# Antibody substitutions against a bacterial dUTPase

The target is deoxyuridine 5'-triphosphate nucleotidohydrolase from Gammaproteobacteria.

Target sequence: MHVNVLVKLLDNITLPKYATAGSGAVDLQANISRALRILPGAVKTVPTGLAVALPEGYGMFISSRSGLAIQHNIIVLNAPGLIDSDYRGEVRVVLKNTGDTVFFIHPGARVAQAFLVQLPTIQWRVVQDLPDTDRGAGGFGHTGTA

Starting antibody Fv, numbered sequentially along each chain: VH: QVQLQQPGTDLVKPGASVKLSCKASGYTFTYQFVHWVKQRPGQGLEWIGNIYPPKGLTNQNEKFKNKATLTVDKSSSTAYMHLSSLTSEDSAVYYCAIFGDYDDYWGQGTTLTVSS VL: DIVMTQSQKFMSTSVGDRVSVTCKASQNVDDQVAWYQQKPGQSPKALIYSEDFRYSGVPDRFTGSGSGTDFTLTISDVQSEDLTEYFCEQGLSRKLTFGGGTKLEIK

The predicted pose of the binder on its target:
Amino acid sequence: MHVNVLVKLLDNITLPKYATAGSGAVDLQANISRALRILPGAVKTVPTGLAVALPEGYGMFISSRSGLAIQHNIIVLNAPGLIDSDYRGEVRVVLKNTGDTVFFIHPGARVAQAFLVQLPTIQWRVVQDLPDTDRGAGGFGHTGTA
Amino acid sequence: QVQLQQPGTDLVKPGASVKLSCKASGYTFTYQFVHWVKQRPGQGLEWIGNIYPPKGLTNQNEKFKNKATLTVDKSSSTAYMHLSSLTSEDSAVYYCAIFGDYDDYWGQGTTLTVSS
Amino acid sequence: DIVMTQSQKFMSTSVGDRVSVTCKASQNVDDQVAWYQQKPGQSPKALIYSEDFRYSGVPDRFTGSGSGTDFTLTISDVQSEDLTEYFCEQGLSRKLTFGGGTKLEIK
């Protein structure tokens, strides 16, 4: 199944492609003219050169590439970063260096992956009581509260 | 040790074309743009454009889109800028540059003189 | 296109002083500003990229600051070899633009 996504190229860049037929995401590349230095603990915004018009009811999520995370401790800080269907600005990747050495992002480097998700809209129905379940109020052990 | 080698001077007539070269030694064209910069006598620096050797992708200052054409020969590690329809306004020093992680590398510049 | 403006073409200073060269971008360029030094008859030399990166061999008396649209190159303890020309440059994405330059002269 294919979904048409309008894309504007803000610079002369390579259009992202799926790496394999089974890939769920495309790799986003750094649209930069110089190596971008990310010091340990620092956060940098990386432009991609892409602006998109997603179909209504769809969002684009931006997540870390596993290789960058495992090998270099570079993550997408706000993952999954949501691009709403009405956003027309340049897609930017927010990277954090969680390691203890400097990392350089070179022009054209694959810095994140992006995938399209169909997002239903919430329609709230306020009730006095929720239907019973076997689980009830028993959440995920001790992980569900601050 | 990276060096960018440019011819020192070139003298051409109005209306002609010239192809300026920038040969890298100690560096293989990989993940760095090659930039071209113009400087007229007593004037500031003016960015012309760049080329990304792995893909051959170029970005240019709109002012130069009909003046300059950027190419690269990866096998010889040489970048080229072709300047067409030369006028006296094209008389300048032309630099090539590559910006590394910790160092910048600039050619010595080619002084182009357009004179009848 | 992004215009980089160095409003002072000339600045007078003395050896040992602290001087600041300013640059204003026509729009937000984040921290993607480089500073160059150019001595007469020589190629430009990059000094600083952003506020936190000094190029190899650049003395620590050169510092950069600023974000968004207003940027400053500061030279503490000015040396005689520093009395030359300085350019700012933005490289927010793949296209670059230079400021018009600022010449530091002896007072």

All structures and binding effects here come from computer prediction, not laboratory measurement.

## The CDR3 loops and their neighbours

Problem 1. What follows from D to Q at heavy position 101 (CDR-H3) and D to N at light position 31 (CDR-L1)?

Solution. Predicted affinity decreases, and the starting design remains the baseline. Heavy Q101 still touches target F104 and hydrogen-bonds to H106, but stops packing against that histidine. Uncharged light N31 loses the salt bridge to target K44, plausibly the greater cost.

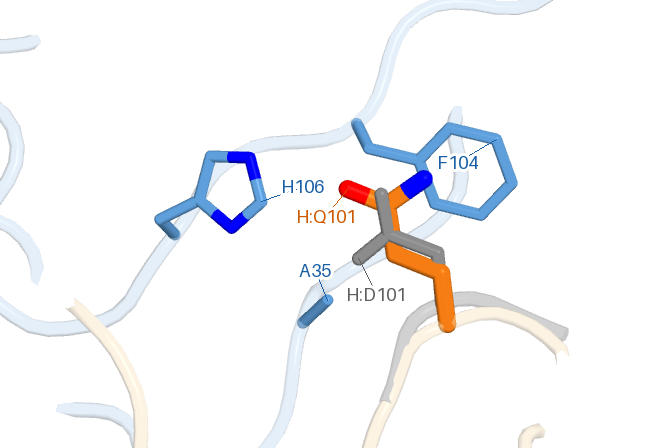
Heavy D to Q at position 101 near target F104 and H106, with the old side chain gray, the new orange and the target blue. Throughout, dashed lines are the polar contacts of just the one model drawn; some don't hold up in repeat predictions, and the text doesn't count them.

Problem 2. How does a light-chain mutant with D to E at position 30 (CDR-L1) and L to Y at position 92 (CDR-L3) fare?

Solution. It ranks higher and becomes the baseline. Light E30 trades a salt bridge with target R92 for packing and hydrogen bonds along K44 and T45. Where leucine only grazed the target, light Y92 lies against target L36 and P47 and hydrogen-bonds to T45 and R92. A ring bearing a hydroxyl seems suited to this mixed surface, though either substitution could contribute.

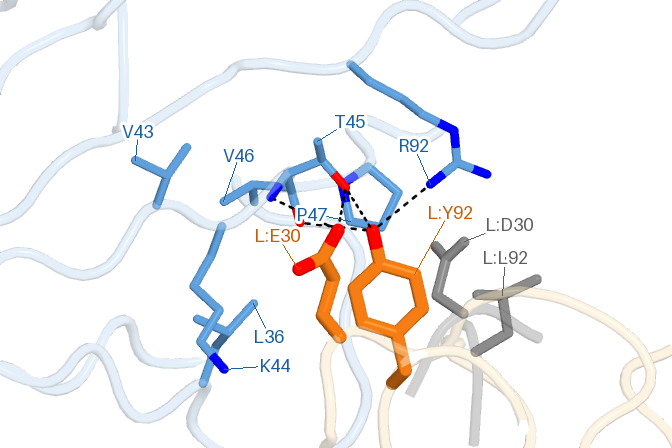
Light L to Y at position 92 and D to E at position 30, near target K44, T45, P47 and R92.

Problem 3. What about Y to F at heavy position 31 (CDR-H1) with Y to T at light position 49 (framework)?

Solution. The pair is predicted to be deleterious. Heavy position 31 loses only a glancing contact with target P107. Light Y49 packs against target R34 and hydrogen-bonds to the A35 backbone, whereas threonine appears too short for either. Light Y55 also loses its bond to target R34.

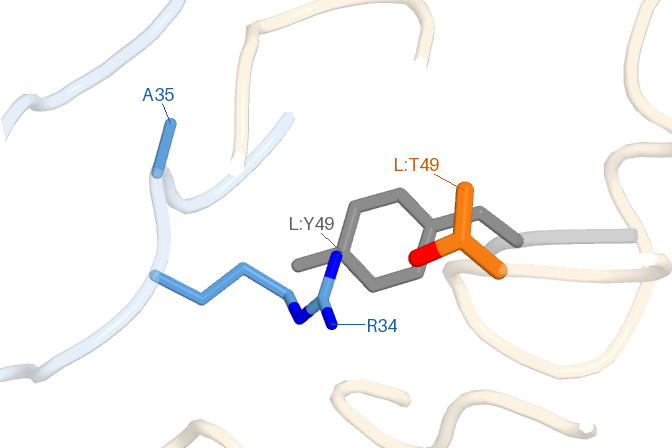
Light Y to T at position 49, beside target R34 and A35.

Problem 4. What happens in CDR-L3 with Y to D at light position 92 and L to F at position 96?

Solution. The mutant comes out behind in the prediction. Light F96 adds target S33 to its contact with R34, but light D92 retains none of the tyrosine's contacts. Aspartate probably lacks the reach and nonpolar surface needed here.

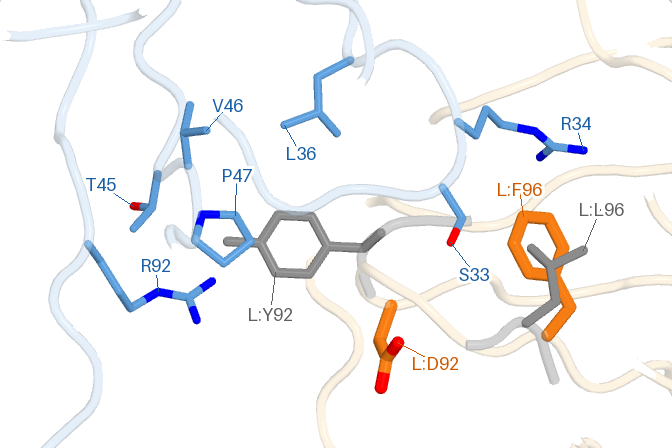
Light Y to D at position 92 and L to F at position 96, near target S33, R34, T45 and P47.

Problem 5. What is the effect of F to H at heavy position 99 (CDR-H3) and S to T at light position 93 (CDR-L3)?

Solution. The mutant is predicted to bind more weakly. Heavy H99 keeps the packing on target R34 and adds a hydrogen bond, but heavy D104 loses its salt bridge to that arginine. Light T93 drops one of two backbone bonds to target S33. An added polar contact may not repay disturbing existing ones.

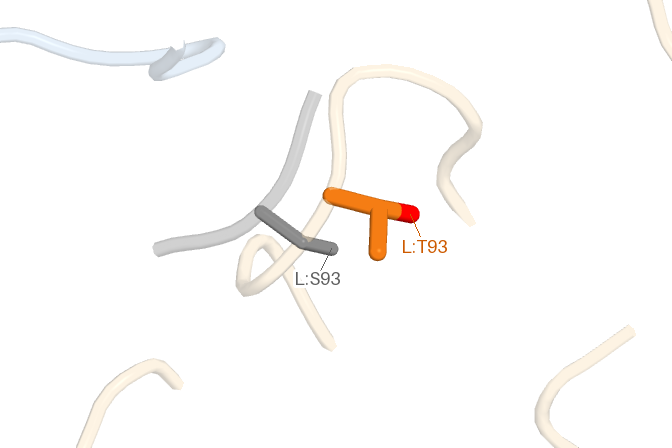
Light S to T at position 93, with no target residue near enough to show.

Problem 6. And with F to L at heavy position 99 and S to R at light position 93?

Solution. This mutant ranks lower than the baseline. Heavy L99 still packs against target R34. Light R93 keeps both bonds to target S33 and pairs with E90, but brings positive charge near target R92. That repulsion may matter, as may light E30 exchanging several K44 and T45 contacts for a salt bridge to target R92.

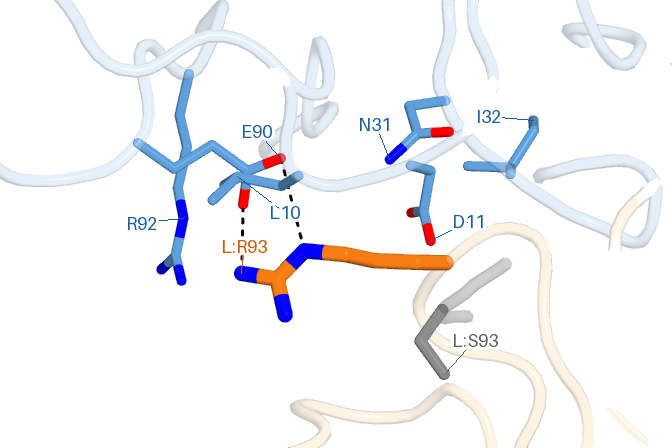
Light S to R at position 93, near target D11, E90 and R92.

## The light-chain loops and the interface rim

Problem 7. How do Q to N at light position 32 (CDR-L1) and K to R at light position 95 (CDR-L3) affect the design?

Solution. Predicted affinity increases, and both enter the baseline. The shorter light N32 moves its hydrogen bond from the target's A35 backbone to that of R34, still touching L36. Light R95 forms a salt bridge with target D11, which lysine hardly reached. Light G91 also gains a backbone bond to target S33, so the benefit may be shared.

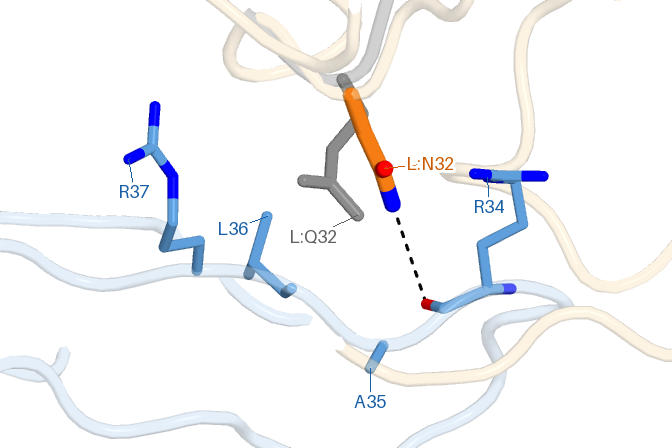
Light Q to N at position 32, beside target R34, A35 and L36.

Problem 8. What results from D to L at heavy position 101, Q to E at light position 27 (CDR-L1) and Y to M at light position 92?

Solution. The mutant ranks far lower, although light E27 gains a salt bridge to target R92. Heavy L101 keeps its packing but loses the hydrogen bond to target H106. Light M92 touches target I32, L36 and P47, yet gives up tyrosine's bonds to T45 and R92. As both replacements of light Y92 accompany declines, its combination of ring and hydroxyl probably matters.

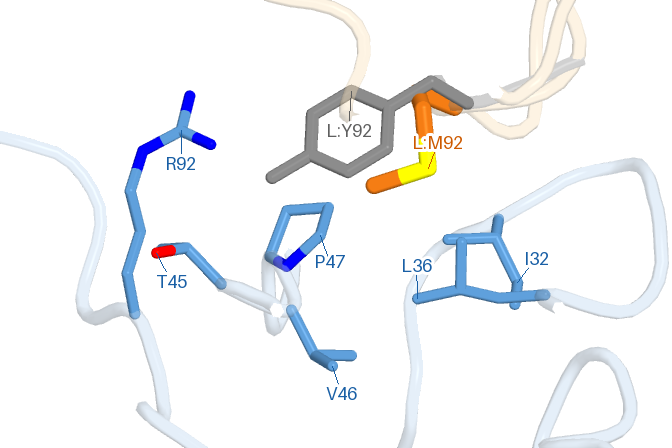
Light Y to M at position 92, among target L36, T45, P47 and R92.

Problem 9. What does T to S at heavy position 58 (CDR-H2) do alongside S to T at light position 93?

Solution. The pair is predicted to be neutral, and the baseline stays. Heavy position 58 binds target N12, and light position 93 binds target S33, through their own backbones, and these bonds persist. Tolerance of threonine here suggests that heavy H99 was the liability in Problem 5, although the baseline differs.

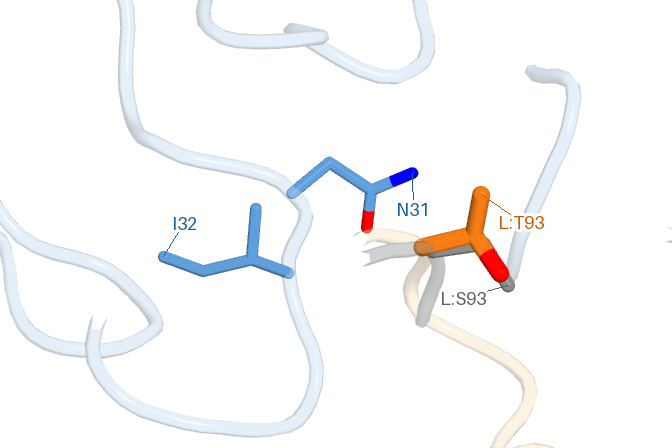
Light S to T at position 93, near target N31 and I32.

Problem 10. How about T to R at heavy position 58 with E to Q at light position 51 (CDR-L2)?

Solution. The ranking is essentially unchanged, so neither is kept. Heavy R58 preserves the backbone bond to target N12, and neither residue at light position 51 makes a lasting contact. A main-chain bond can evidently accommodate very different side chains.

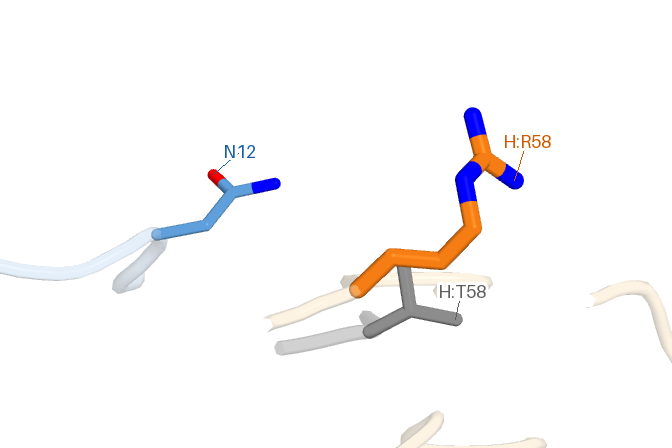
Heavy T to R at position 58, beside target N12.

Problem 11. What follows from D to V at light position 31 and R to T at light position 94 (CDR-L3)?

Solution. Predicted affinity decreases sharply. Light V31 cannot form the salt bridge to target K44, and neighbouring light E30 loses several contacts with K44 and T45. Light T94 still touches target N31, but its hydrogen bond shifts to D11. Together with Problem 1, this suggests that light position 31 needs its negative charge.

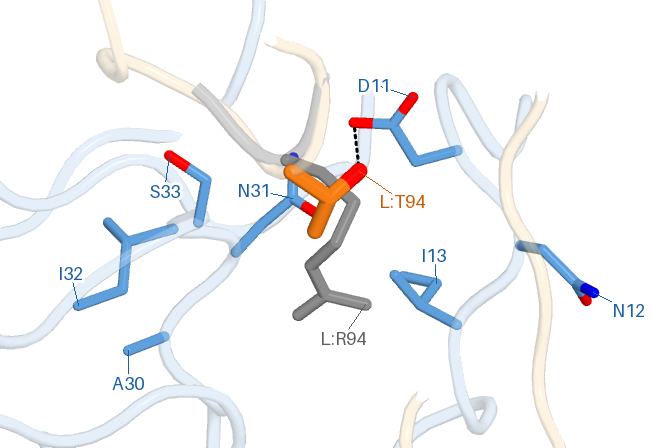
Light R to T at position 94, near target D11 and N31.

## CDR-H3 and the surrounding light chain

Problem 12. How does a mutant with D to I at heavy position 101, E to Q at light position 30 and R to G at light position 94 compare?

Solution. It comes out about level in the prediction and is not carried forward. Heavy I101 packs against target F104 and H106 without a hydrogen bond. Light Q30 keeps most of glutamate's contacts, and light G94 binds target N31 backbone to backbone. Unless effects cancel, none of the three original charges is essential, which points further toward light position 31 in Problem 11.

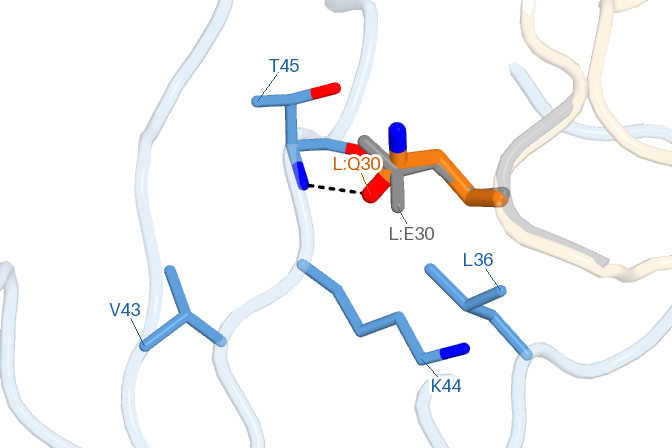
Light E to Q at position 30, beside target K44 and T45.

Problem 13. What comes of V to M at heavy position 34 (CDR-H1), D to V at heavy position 101 and F to L at light position 53 (CDR-L2)?

Solution. The mutant is predicted to bind more tightly and becomes the baseline. Heavy position 34 makes no lasting target contact either way. Heavy V101 loses the hydrogen bond but packs against target F104 and H106. Light L53 packs against target R37 as phenylalanine did, while light E51 gains a salt bridge there and light Y49 shifts onto target F104. Valine may suit those rings, but the mixed results for nonpolar residues at heavy position 101 leave the cause unsettled.

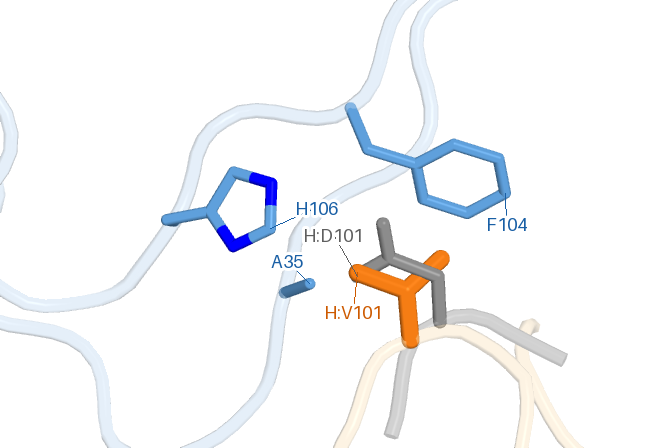
Heavy D to V at position 101, beside target F104 and H106.

Problem 14. What happens in the light chain with A to V at position 34 (CDR-L1), Y to L at position 55 (CDR-L2) and L to F at position 96?

Solution. Together they are predicted to be deleterious. Light V34 and F96 both add packing against target R34, but light L55 loses tyrosine's hydrogen bond to it. Extra nonpolar bulk may be a poor exchange for a polar partner to this arginine.

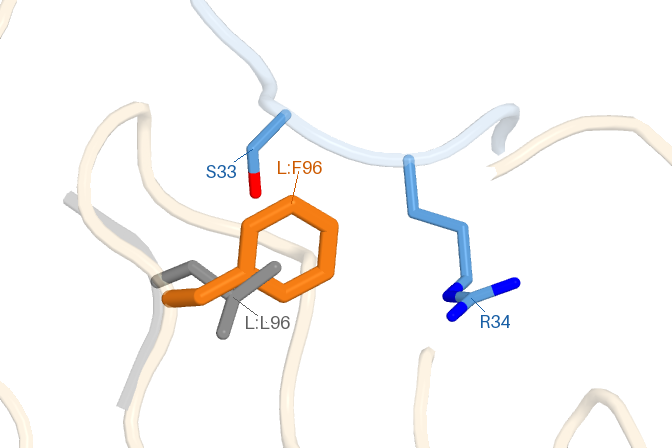
Light L to F at position 96, beside target S33 and R34.

## What the target wants

The best design is the mutant from Problem 13, which ranks far higher than the start and has a confidently predicted interface. It carries heavy M34 and V101 and light E30, N32, L53, Y92 and R95.

Final sequences: VH: QVQLQQPGTDLVKPGASVKLSCKASGYTFTYQFMHWVKQRPGQGLEWIGNIYPPKGLTNQNEKFKNKATLTVDKSSSTAYMHLSSLTSEDSAVYYCAIFGVYDDYWGQGTTLTVSS VL: DIVMTQSQKFMSTSVGDRVSVTCKASQNVEDNVAWYQQKPGQSPKALIYSEDLRYSGVPDRFTGSGSGTDFTLTISDVQSEDLTEYFCEQGYSRRLTFGGGTKLEIK

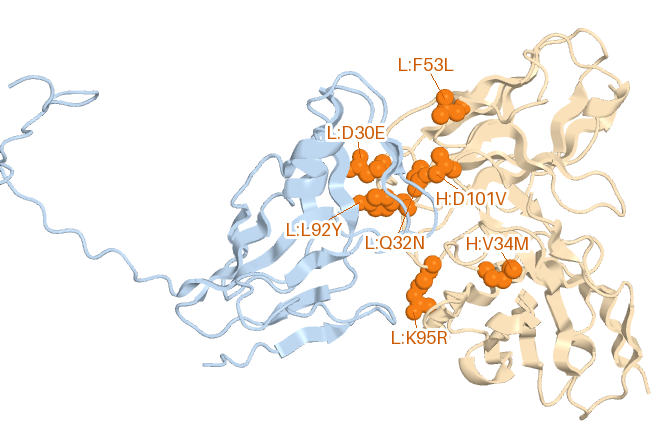
The final complex, with the target pale blue, the antibody pale orange and substituted side chains as orange spheres.

The predictions favor surrounding target R34 with acids (heavy D104, light E89), tyrosine hydroxyls (light Y36, Y55) and an aromatic ring (heavy F99). They favor tyrosine at light position 92 for target T45, P47 and R92, and a long polar side chain at light position 30 along target K44 and T45. Complementary charges complete the site: light D31 for target K44, light E51 and D52 for target R37, and light R95 for target D11.

Heavy position 101 accepts a compact nonpolar residue against target F104 and H106, while the backbone contacts at heavy position 58 and light position 93 allow some freedom. Since every mutant combines substitutions, these assignments are inferences. On that basis, the predictions argue against neutralizing light D31, replacing light Y49, Y55, Y92 or heavy F99, and placing positive charge beside target R92.